# Reading an antibody interface on Gp59

The target was the protein Gp59, or possibly one domain of it. Its site was a mostly helical surface that mixed hydrophobic side chains with charged ones, and the binder was an antibody Fv.

Target sequence: MSFEHLNRAMREQFPPTAKVILIFLARLADEQGNCDPSIDAIAEFASVTRVTVSSTLRTLEEAGALRITRRPGHLSAYRLTLGRAS

Starting Fv: VH: QVELVQSGAEVKKPGESLKISCKGSGYTSTLYLIGWVRQAPGKGLEWMGIIFPFFSDTRYSPSFQGQVTISADKSISTAYLQWSSLKASDTAMYYCARTEDGDLSLGFAYWGQGTLVTVSS VL: DIALTQPASVSGSPGQSITISCTGTSSDIGGGDYVSWYQQHPGKAPKLMIYEVSKRPSGVSNRFSGSKSGNTASLTISGLQAEDEADYYCSSLDVSLNQVVFGGGTKLTVL

Predicted complex (target, then binder):
């Protein structure tokens, strides 16, 4: 659990499903924001279909909230990319 | 309004176990953090660890990792701090504290009244 | 590891302004906007006075203000009053170590 990434996720004004998924990823992320949960784990947590998870993750990537790295034969990797300038 | 009520003062002997509680009321959100803070007599505040009850996820200060157990029962809005074997150096005031939500930059807005733990022969 | 350094004591007269410093590192105070300030009267639980460097919770007087520059945070109390006499603690997240850190505390005396 990374407090910094969790804090950033909590502040975002995404729709409920997207925000819940983002908070779940922030819970799993290391200090660099990296995590790799399965689509099924995300779908189970958010109580939505795998299709909804995939489309929501794409929306979050387009908004700059995360980056998706697809790895053939392996789980996709996610990096949380929400920044906070001070 | 949010209130945190801690269990009463404890007088214990070295080697005994102890579990103290922090019961919350007035919560309007399920996404919050509960921290435990130690204050030895005449000393400052020390962060012991934090729990995110929604996930049952914990993070301990390195100084307290393996020394205590932090847990929660979100069905009754209660967090716990537990020792398996108390030492005389565990004599301190113990506070629970809560953030407004899971955003730690909001600080610990709500504090329990403290639980005094005295460990002596 | 992380050490937030505060002066041991500060004093001022009623009506004056005083400032309490809190110095850390680029990984804590300098690493983000996680600075909080707590007031503690003898025998009482701490009270949140400032969060997110400079924001006041509801019910906290605007005589209390916070700021930071580089790795040093500051709590300023204007129009000093007798009830402001207390211990004051700064706190921050260390973003590199993912830990909460407190300062050692400052005793404010109102003369």
């Amino acid at each position: 659990m990374s407090f910094e990434h969790l804090n950033r996720a909590m502040r975002e004004q995404f729709p409920p499903t997207a925000k819940v998924i983002l908070i779940f990823l922030a819970r799993l992320a290391d200090e660099q924001g990296n995590c790799d949960p399965s689509i099924d784990a995300i779908a189970e947590f958010a109580s939505v279909t795998r299709v909804t998870v995939s489309s929501t993750l794409r929306t979050l990537e387009e908004a700059g909230a995360l980056r998706i790295t697809r790895r053939p034969g392996h789980l996709s990797a996610y990096r949380l990319t929400l920044g906070r300038a001070s | 309004q949010v209130e945190l009520v801690q269990s009463g003062a404890e007088v214990k002997k070295p080697g005994e176990s102890l579990k103290i509680s922090c019961k919350g009321s007035g919560y309007t959100s399920t996404l919050y953090l509960i921290g435990w803070v130690r204050q030895a007599p005449g000393k400052g505040l020390e962060w012991m660890g934090i729990i995110f009850p929604f996930f049952s996820d914990t993070r301990y200060s390195p100084s307290f990792q393996g020394q205590v157990t932090i847990s929660a029962d979100k069905s009754i809005s209660t967090a716990y701090l537990q020792w398996s074997s108390l030492k005389a150096s565990d004599t301190a005031m113990y506070y629970c504290a809560r953030t407004e939500d899971g955003d730690l930059s909001l600080g610990f807005a709500y504090w329990g009244q403290g639980t005094l733990v005295t460990v002596s022969s | 590891d992380i050490a937030l350094t505060q002066p041991a004591s500060v004093s001022g007269s009623p009506g004056q302004s005083i400032t309490i410093s809190c110095t850390g590192t680029s990984s804590d105070i300098g690493g983000g906007d996680y600075v909080s300030w707590y007031q503690q009267h003898p025998g009482k639980a701490p009270k949140l006075m400032i969060y997110e460097v400079s924001k006041r919770p509801s019910g906290v007087s605007n005589r209390f203000s916070g700021s930071k520059s580089g790795n040093t945070a500051s709590l300023t109390i204007s129009g000093l009053q007798a009830e402001d006499e207390a211990d004051y603690y700064c706190s921050s997240l260390d973003v590199s170590l993912n830990q909460v850190v407190f300062g050692g505390g400052t005793k404010l005396t109102v003369l």

All structures and binding changes here came from computational predictions, not measurements. Antibody residues carry HC (heavy chain) or LC (light chain) and are numbered sequentially along each chain; residues without a prefix belong to Gp59. Each candidate was compared with the parent, the best design up to that point.

## The Phe3 ring and the charged rim

The first candidate was HC I50S + D57H. HC Ile50 had rested against Phe3, while HC Asp57 touched Met1 and formed a salt bridge with Arg27. Predicted affinity fell, and the complex could not be placed reliably. Losing either the hydrophobic contact or the negative charge could have been responsible.

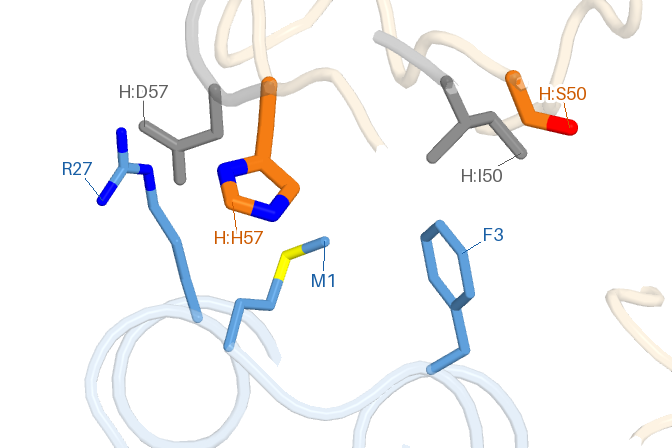
HC I50S + D57H near Met1, Phe3 and Arg27, with old side chains gray, new ones orange and target residues blue. Here and below, any dashes link polar atoms that lie close in one sampled model; a bond that most other predictions lack is treated as absent in the text.

LC Y34G removed a ring that lay against Asn7. This was a poorer predicted binder, with no dependable pose. Glycine probably left a gap and loosened the loop.

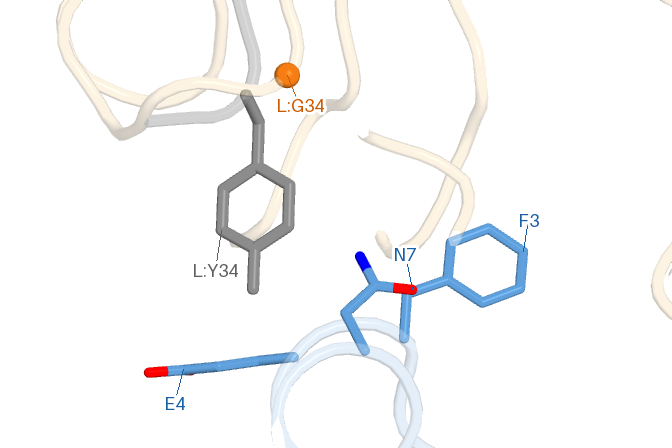
LC Y34G beside Phe3, Glu4 and Asn7.

In HC F55V + D103H, the phenylalanine had contacted Ile23, Phe24, Arg27 and Phe45, and the aspartate had touched Asn7 and paired with Arg11. The combination was predicted to be harmful. Its geometry was uncertain, but valine's shorter reach and the missing charge were both plausible costs.

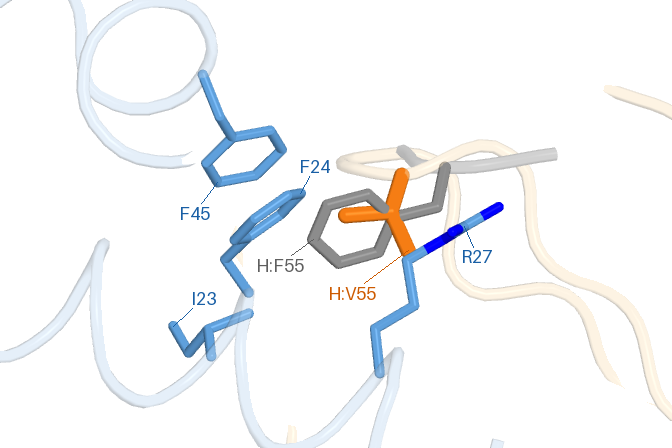
HC F55V among Ile23, Phe24, Arg27 and Phe45.

HC D57E + LC L93Y changed the acid beside Met1 and Arg27 and a leucine on Phe3. Predicted affinity rose, and this became the parent. HC Glu57 kept the salt bridge, while LC Tyr93 covered Phe3 and Glu4 and hydrogen-bonded to the Glu4 backbone. Nearby packing shifted, bringing HC Leu33 onto Phe3. Broader coverage with the charge preserved may have helped, though neither mutation was tested alone.

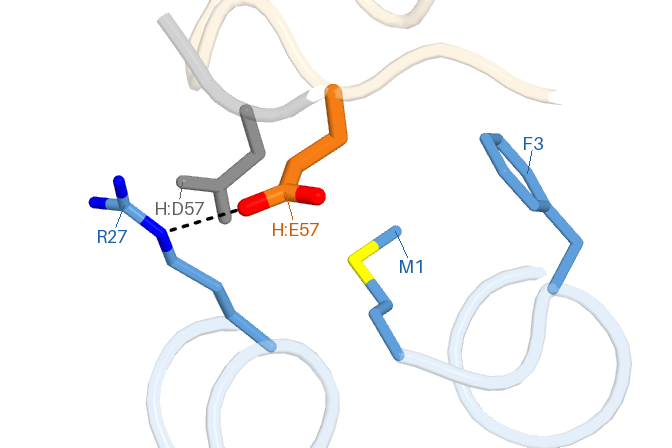
HC D57E with Met1, Phe3 and Arg27.

## Loops along the N-terminal helix

HC L33W + LC G31N replaced that leucine on Phe3 and a glycine with no lasting target contact. The candidate was predicted to bind more weakly. Without a trustworthy pose, the cause remained open.

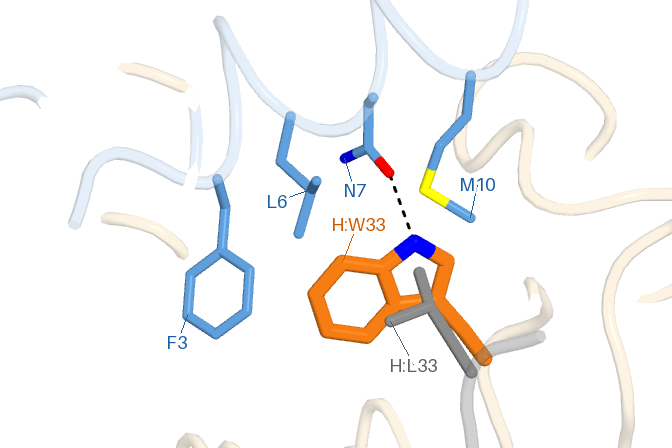
HC L33W near Phe3, Leu6, Asn7 and Met10.

HC L33W + F55L combined the same tryptophan with a change to the ring on Ile23, Arg27 and Phe45. Predicted affinity fell, and the arrangement was unresolved. Leucine may have covered that patch less fully than phenylalanine.

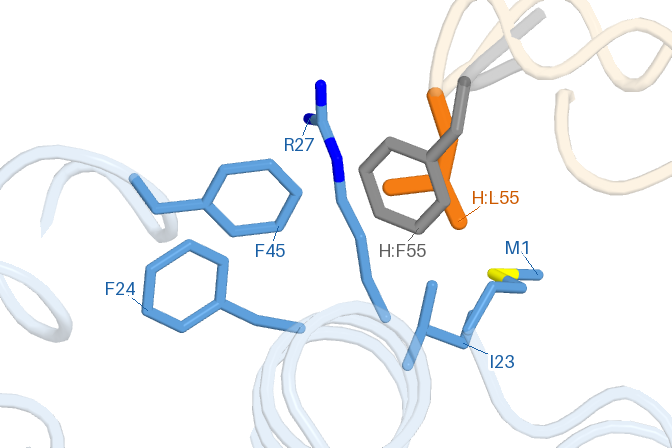
HC F55L facing Met1, Ile23, Phe24, Arg27 and Phe45.

HC L33W + LC G32R again replaced the leucine on Phe3, now with another glycine that lacked a steady partner. The pair was predicted to be harmless but no advance, so the parent stayed. HC Trp33 reached Phe3 and Leu6, showing that tryptophan could fit in the model. LC Arg32 formed a salt bridge with Glu4 but sat near the positive Arg8. That repulsion, or lost contacts such as the LC Tyr93 hydrogen bond, may have offset the gains.

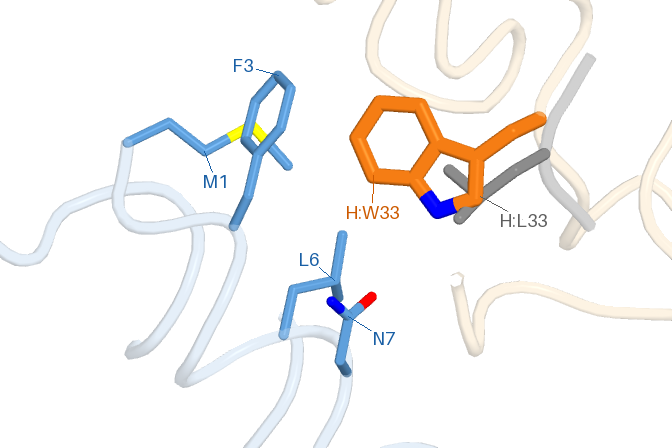
HC L33W beside Met1, Phe3, Leu6 and Asn7.

LC Y34G + E52D removed the ring on Asn7 and shortened an acid with no consistent contact. The result was a far poorer predicted binder of uncertain orientation. Together with the earlier single mutation, this suggested that the tyrosine mattered, though the shorter acid may have added to the loss.

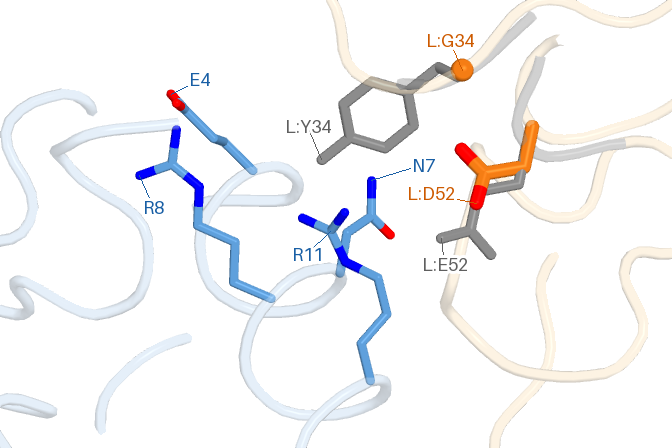
LC Y34G + E52D near Glu4, Asn7, Arg8 and Arg11.

HC F52Y + G102W altered a ring touching Phe3, Leu6 and Ile23 and a glycine that grazed Leu6, Asn7 and Met10. Predicted affinity fell sharply, and no clear pose emerged. A hydroxyl among hydrophobic groups, or a bulky indole so close to the helix, might have disrupted the fit.

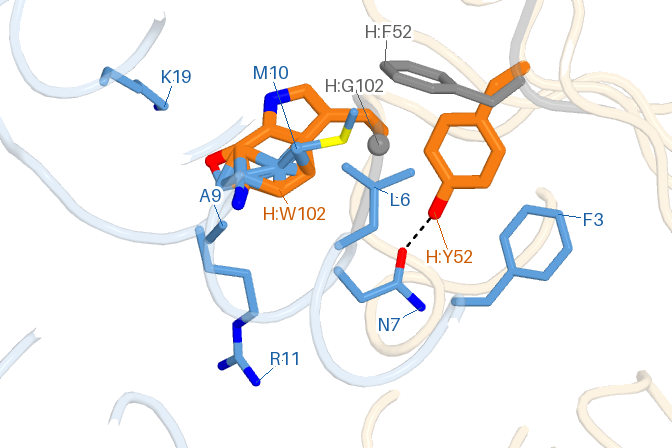
HC F52Y + G102W along Phe3, Leu6, Asn7, Met10 and Arg11.

HC L31V trimmed a leucine lying on Met10 and Ile23. This was predicted to be very harmful. The new contacts were unclear, but valine is shorter and branches nearer the backbone, so it probably could not reach the same surface.

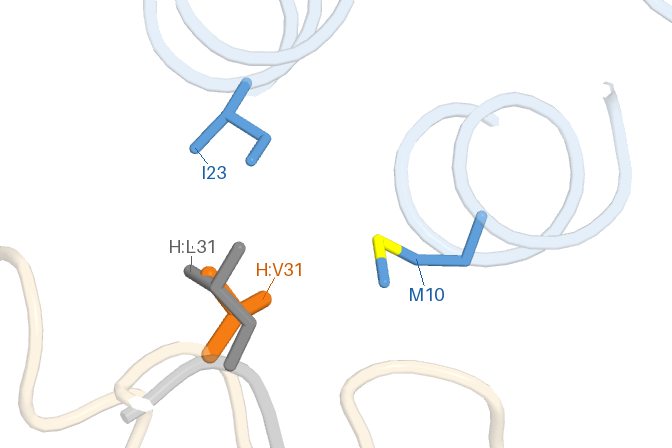
HC L31V with Met10 and Ile23.

## Around Arg11, Leu6 and Glu4

HC F54V + D103S replaced a ring on Phe45 and the aspartate that touched Asn7 and paired with Arg11. The candidate was predicted to bind more tightly, and both mutations were carried forward. HC Val54 made no steady contact, and HC Ser103 touched Arg11 without a salt bridge. Those losses did not explain the gain. However, HC Ser105 acquired hydrogen bonds to Asn7 and HC Leu104 settled on Phe3, so the loop may have seated better.

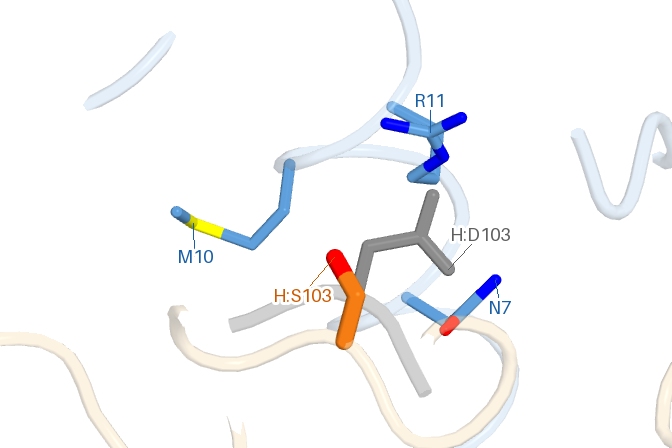
HC D103S beside Asn7, Met10 and Arg11.

HC F52S + LC D33N exchanged the ring now on Met1 and Leu6 and an aspartate that only brushed Ala85. Predicted affinity fell steeply, with no reliable pose. Lost hydrophobic packing seemed the likelier cause, although the mutations were not separated.

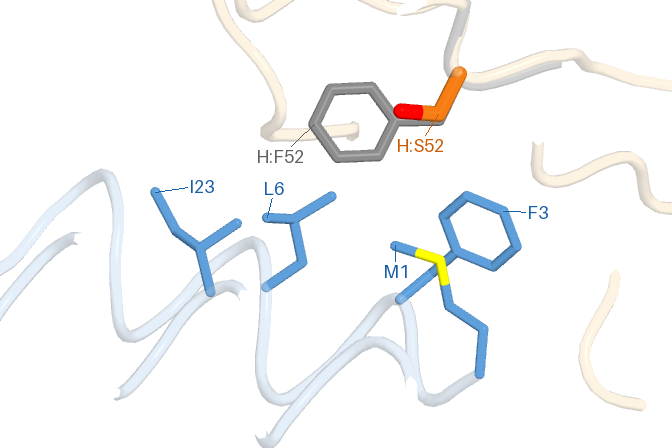
HC F52S laid onto the parent's pose, with Met1, Phe3, Leu6 and Ile23.

LC G32R, alone this time, replaced a glycine that still had no steady partner. It was predicted to be helpful and joined the parent. The arginine packed against Glu4 and formed a salt bridge, while LC Tyr34 moved from Asn7 to hydrogen-bond with Glu4. Giving that carboxylate complementary partners probably explained the gain. Its earlier neutral showing could have reflected the accompanying tryptophan or the different parent.

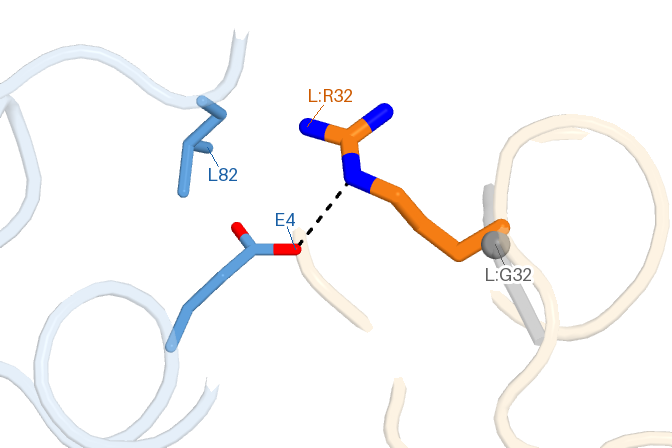
LC G32R near Glu4 and Leu82.

## The hydrophobic patches and their borders

HC F55E + L104F changed the ring on Ile23, Arg27 and Phe45 and a leucine that touched Phe3 and bonded to Asn7 through its backbone. It was a much poorer predicted binder, and its placement was uncertain. Despite the nearby Arg27, a carboxylate probably suited this greasy patch badly, and the new ring may have crowded Phe3.

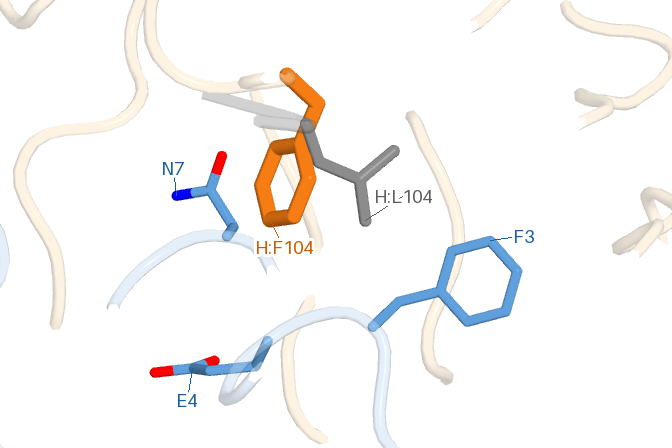
HC L104F beside Phe3, Glu4 and Asn7.

HC F55L + LC Y34N replaced the same heavy-chain ring and the tyrosine bonded to Glu4. This candidate was predicted to bind far more weakly and had no settled geometry. Both smaller side chains may have fallen short of their partners.

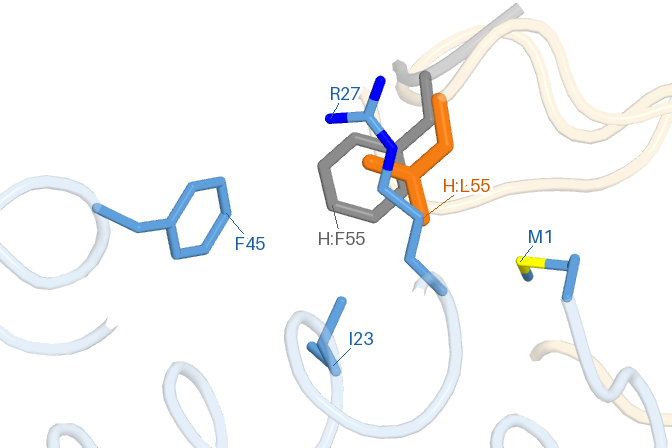
HC F55L laid onto the parent's pose, with Met1, Ile23, Arg27 and Phe45.

In HC F52W + LC N98D, the phenylalanine had touched Met1 and Leu6, and the asparagine had touched Glu31. Predicted affinity fell a long way. No convincing pose was available, but an oversized ring and repulsion between acids were both reasonable suspects.

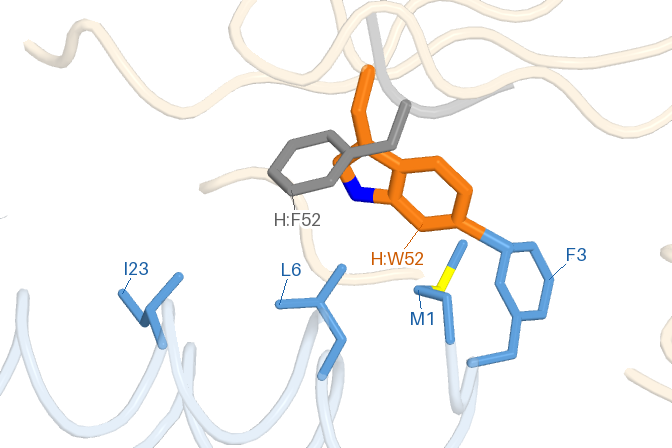
HC F52W among Met1, Phe3, Leu6 and Ile23.

HC F55Y + E57W added a hydroxyl to the ring on Ile23, Arg27 and Phe45 and replaced the acid that touched Met1 and paired with Arg27. The change was predicted to be harmful. HC Tyr55 kept Ile23 and Phe45, and HC Trp57 spread over Met1, Ile23, Arg27 and Phe45. Yet the Arg27 salt bridge vanished, and HC Arg59 lost its bonds to Glu31 and the Met1 backbone. Extra packing apparently could not repay those polar losses.

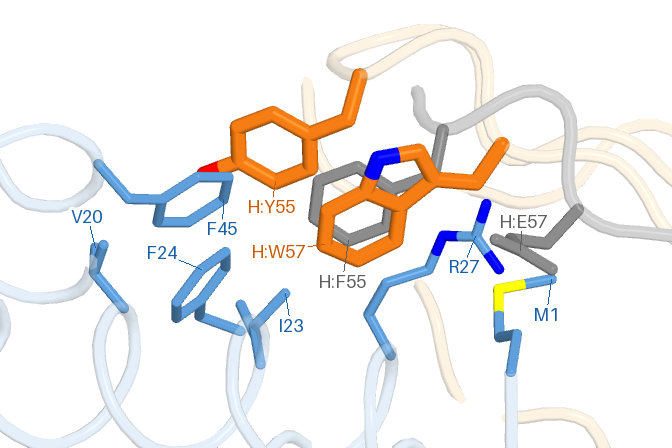
HC F55Y + E57W facing Met1, Ile23, Arg27 and Phe45.

HC L106Q put an amide in place of a leucine resting on Arg11. Predicted affinity held about level, and the parent was kept. Glutamine retained the contact and added a hydrogen bond, while LC Tyr34 switched from Glu4 to Asn7. The trades may have roughly cancelled.

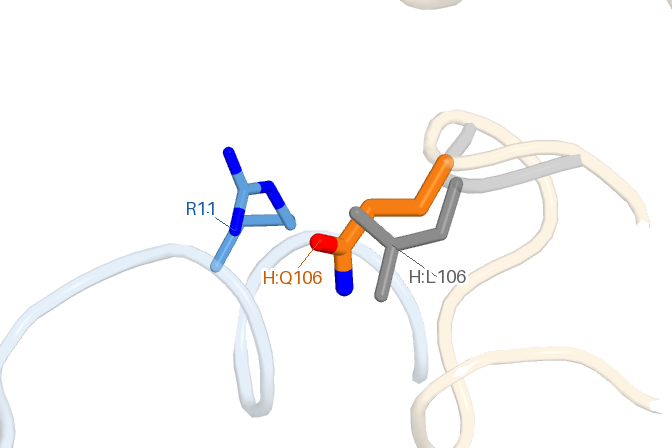
HC L106Q next to Arg11.

## The whole interface

The best design carried HC F54V + D57E + D103S and LC G32R + L93Y. It was a far better predicted binder than the start, with moderate confidence in its modelled interface.

Final Fv: VH: QVELVQSGAEVKKPGESLKISCKGSGYTSTLYLIGWVRQAPGKGLEWMGIIFPVFSETRYSPSFQGQVTISADKSISTAYLQWSSLKASDTAMYYCARTEDGSLSLGFAYWGQGTLVTVSS VL: DIALTQPASVSGSPGQSITISCTGTSSDIGGRDYVSWYQQHPGKAPKLMIYEVSKRPSGVSNRFSGSKSGNTASLTISGLQAEDEADYYCSSYDVSLNQVVFGGGTKLTVL

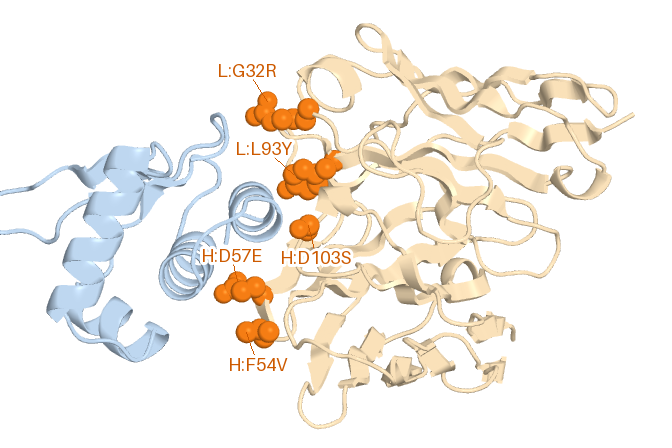
The final complex, with Gp59 pale blue, the Fv pale orange and side chains that differ from the start as orange spheres.

The predictions favored a closely fitted hydrophobic center: HC Leu31 on Met10, HC Phe52 on Met1 and Leu6, HC Phe55 on Ile23 and Phe45, and aliphatic HC Leu33, HC Ile50 and HC Leu104 around Phe3. At the rim they favored complementary polar partners, with HC Glu57 for Arg27, HC Arg59 for Glu31, HC Ser105 for Asn7, and LC Arg32 and LC Tyr34 for Glu4. Tyrosine at LC 93 and smaller residues at HC 54 and HC 103 were favored within paired mutations. Arg11, finally paired with LC Glu52, accepted either leucine or glutamine at HC 106.

The predictions argued against shortening HC Leu31 or stripping the ring from LC Tyr34. On the weaker evidence of paired mutations, they also discouraged replacing HC Phe52 or HC Phe55, even with other aromatics, or giving up the negative charge at HC 57.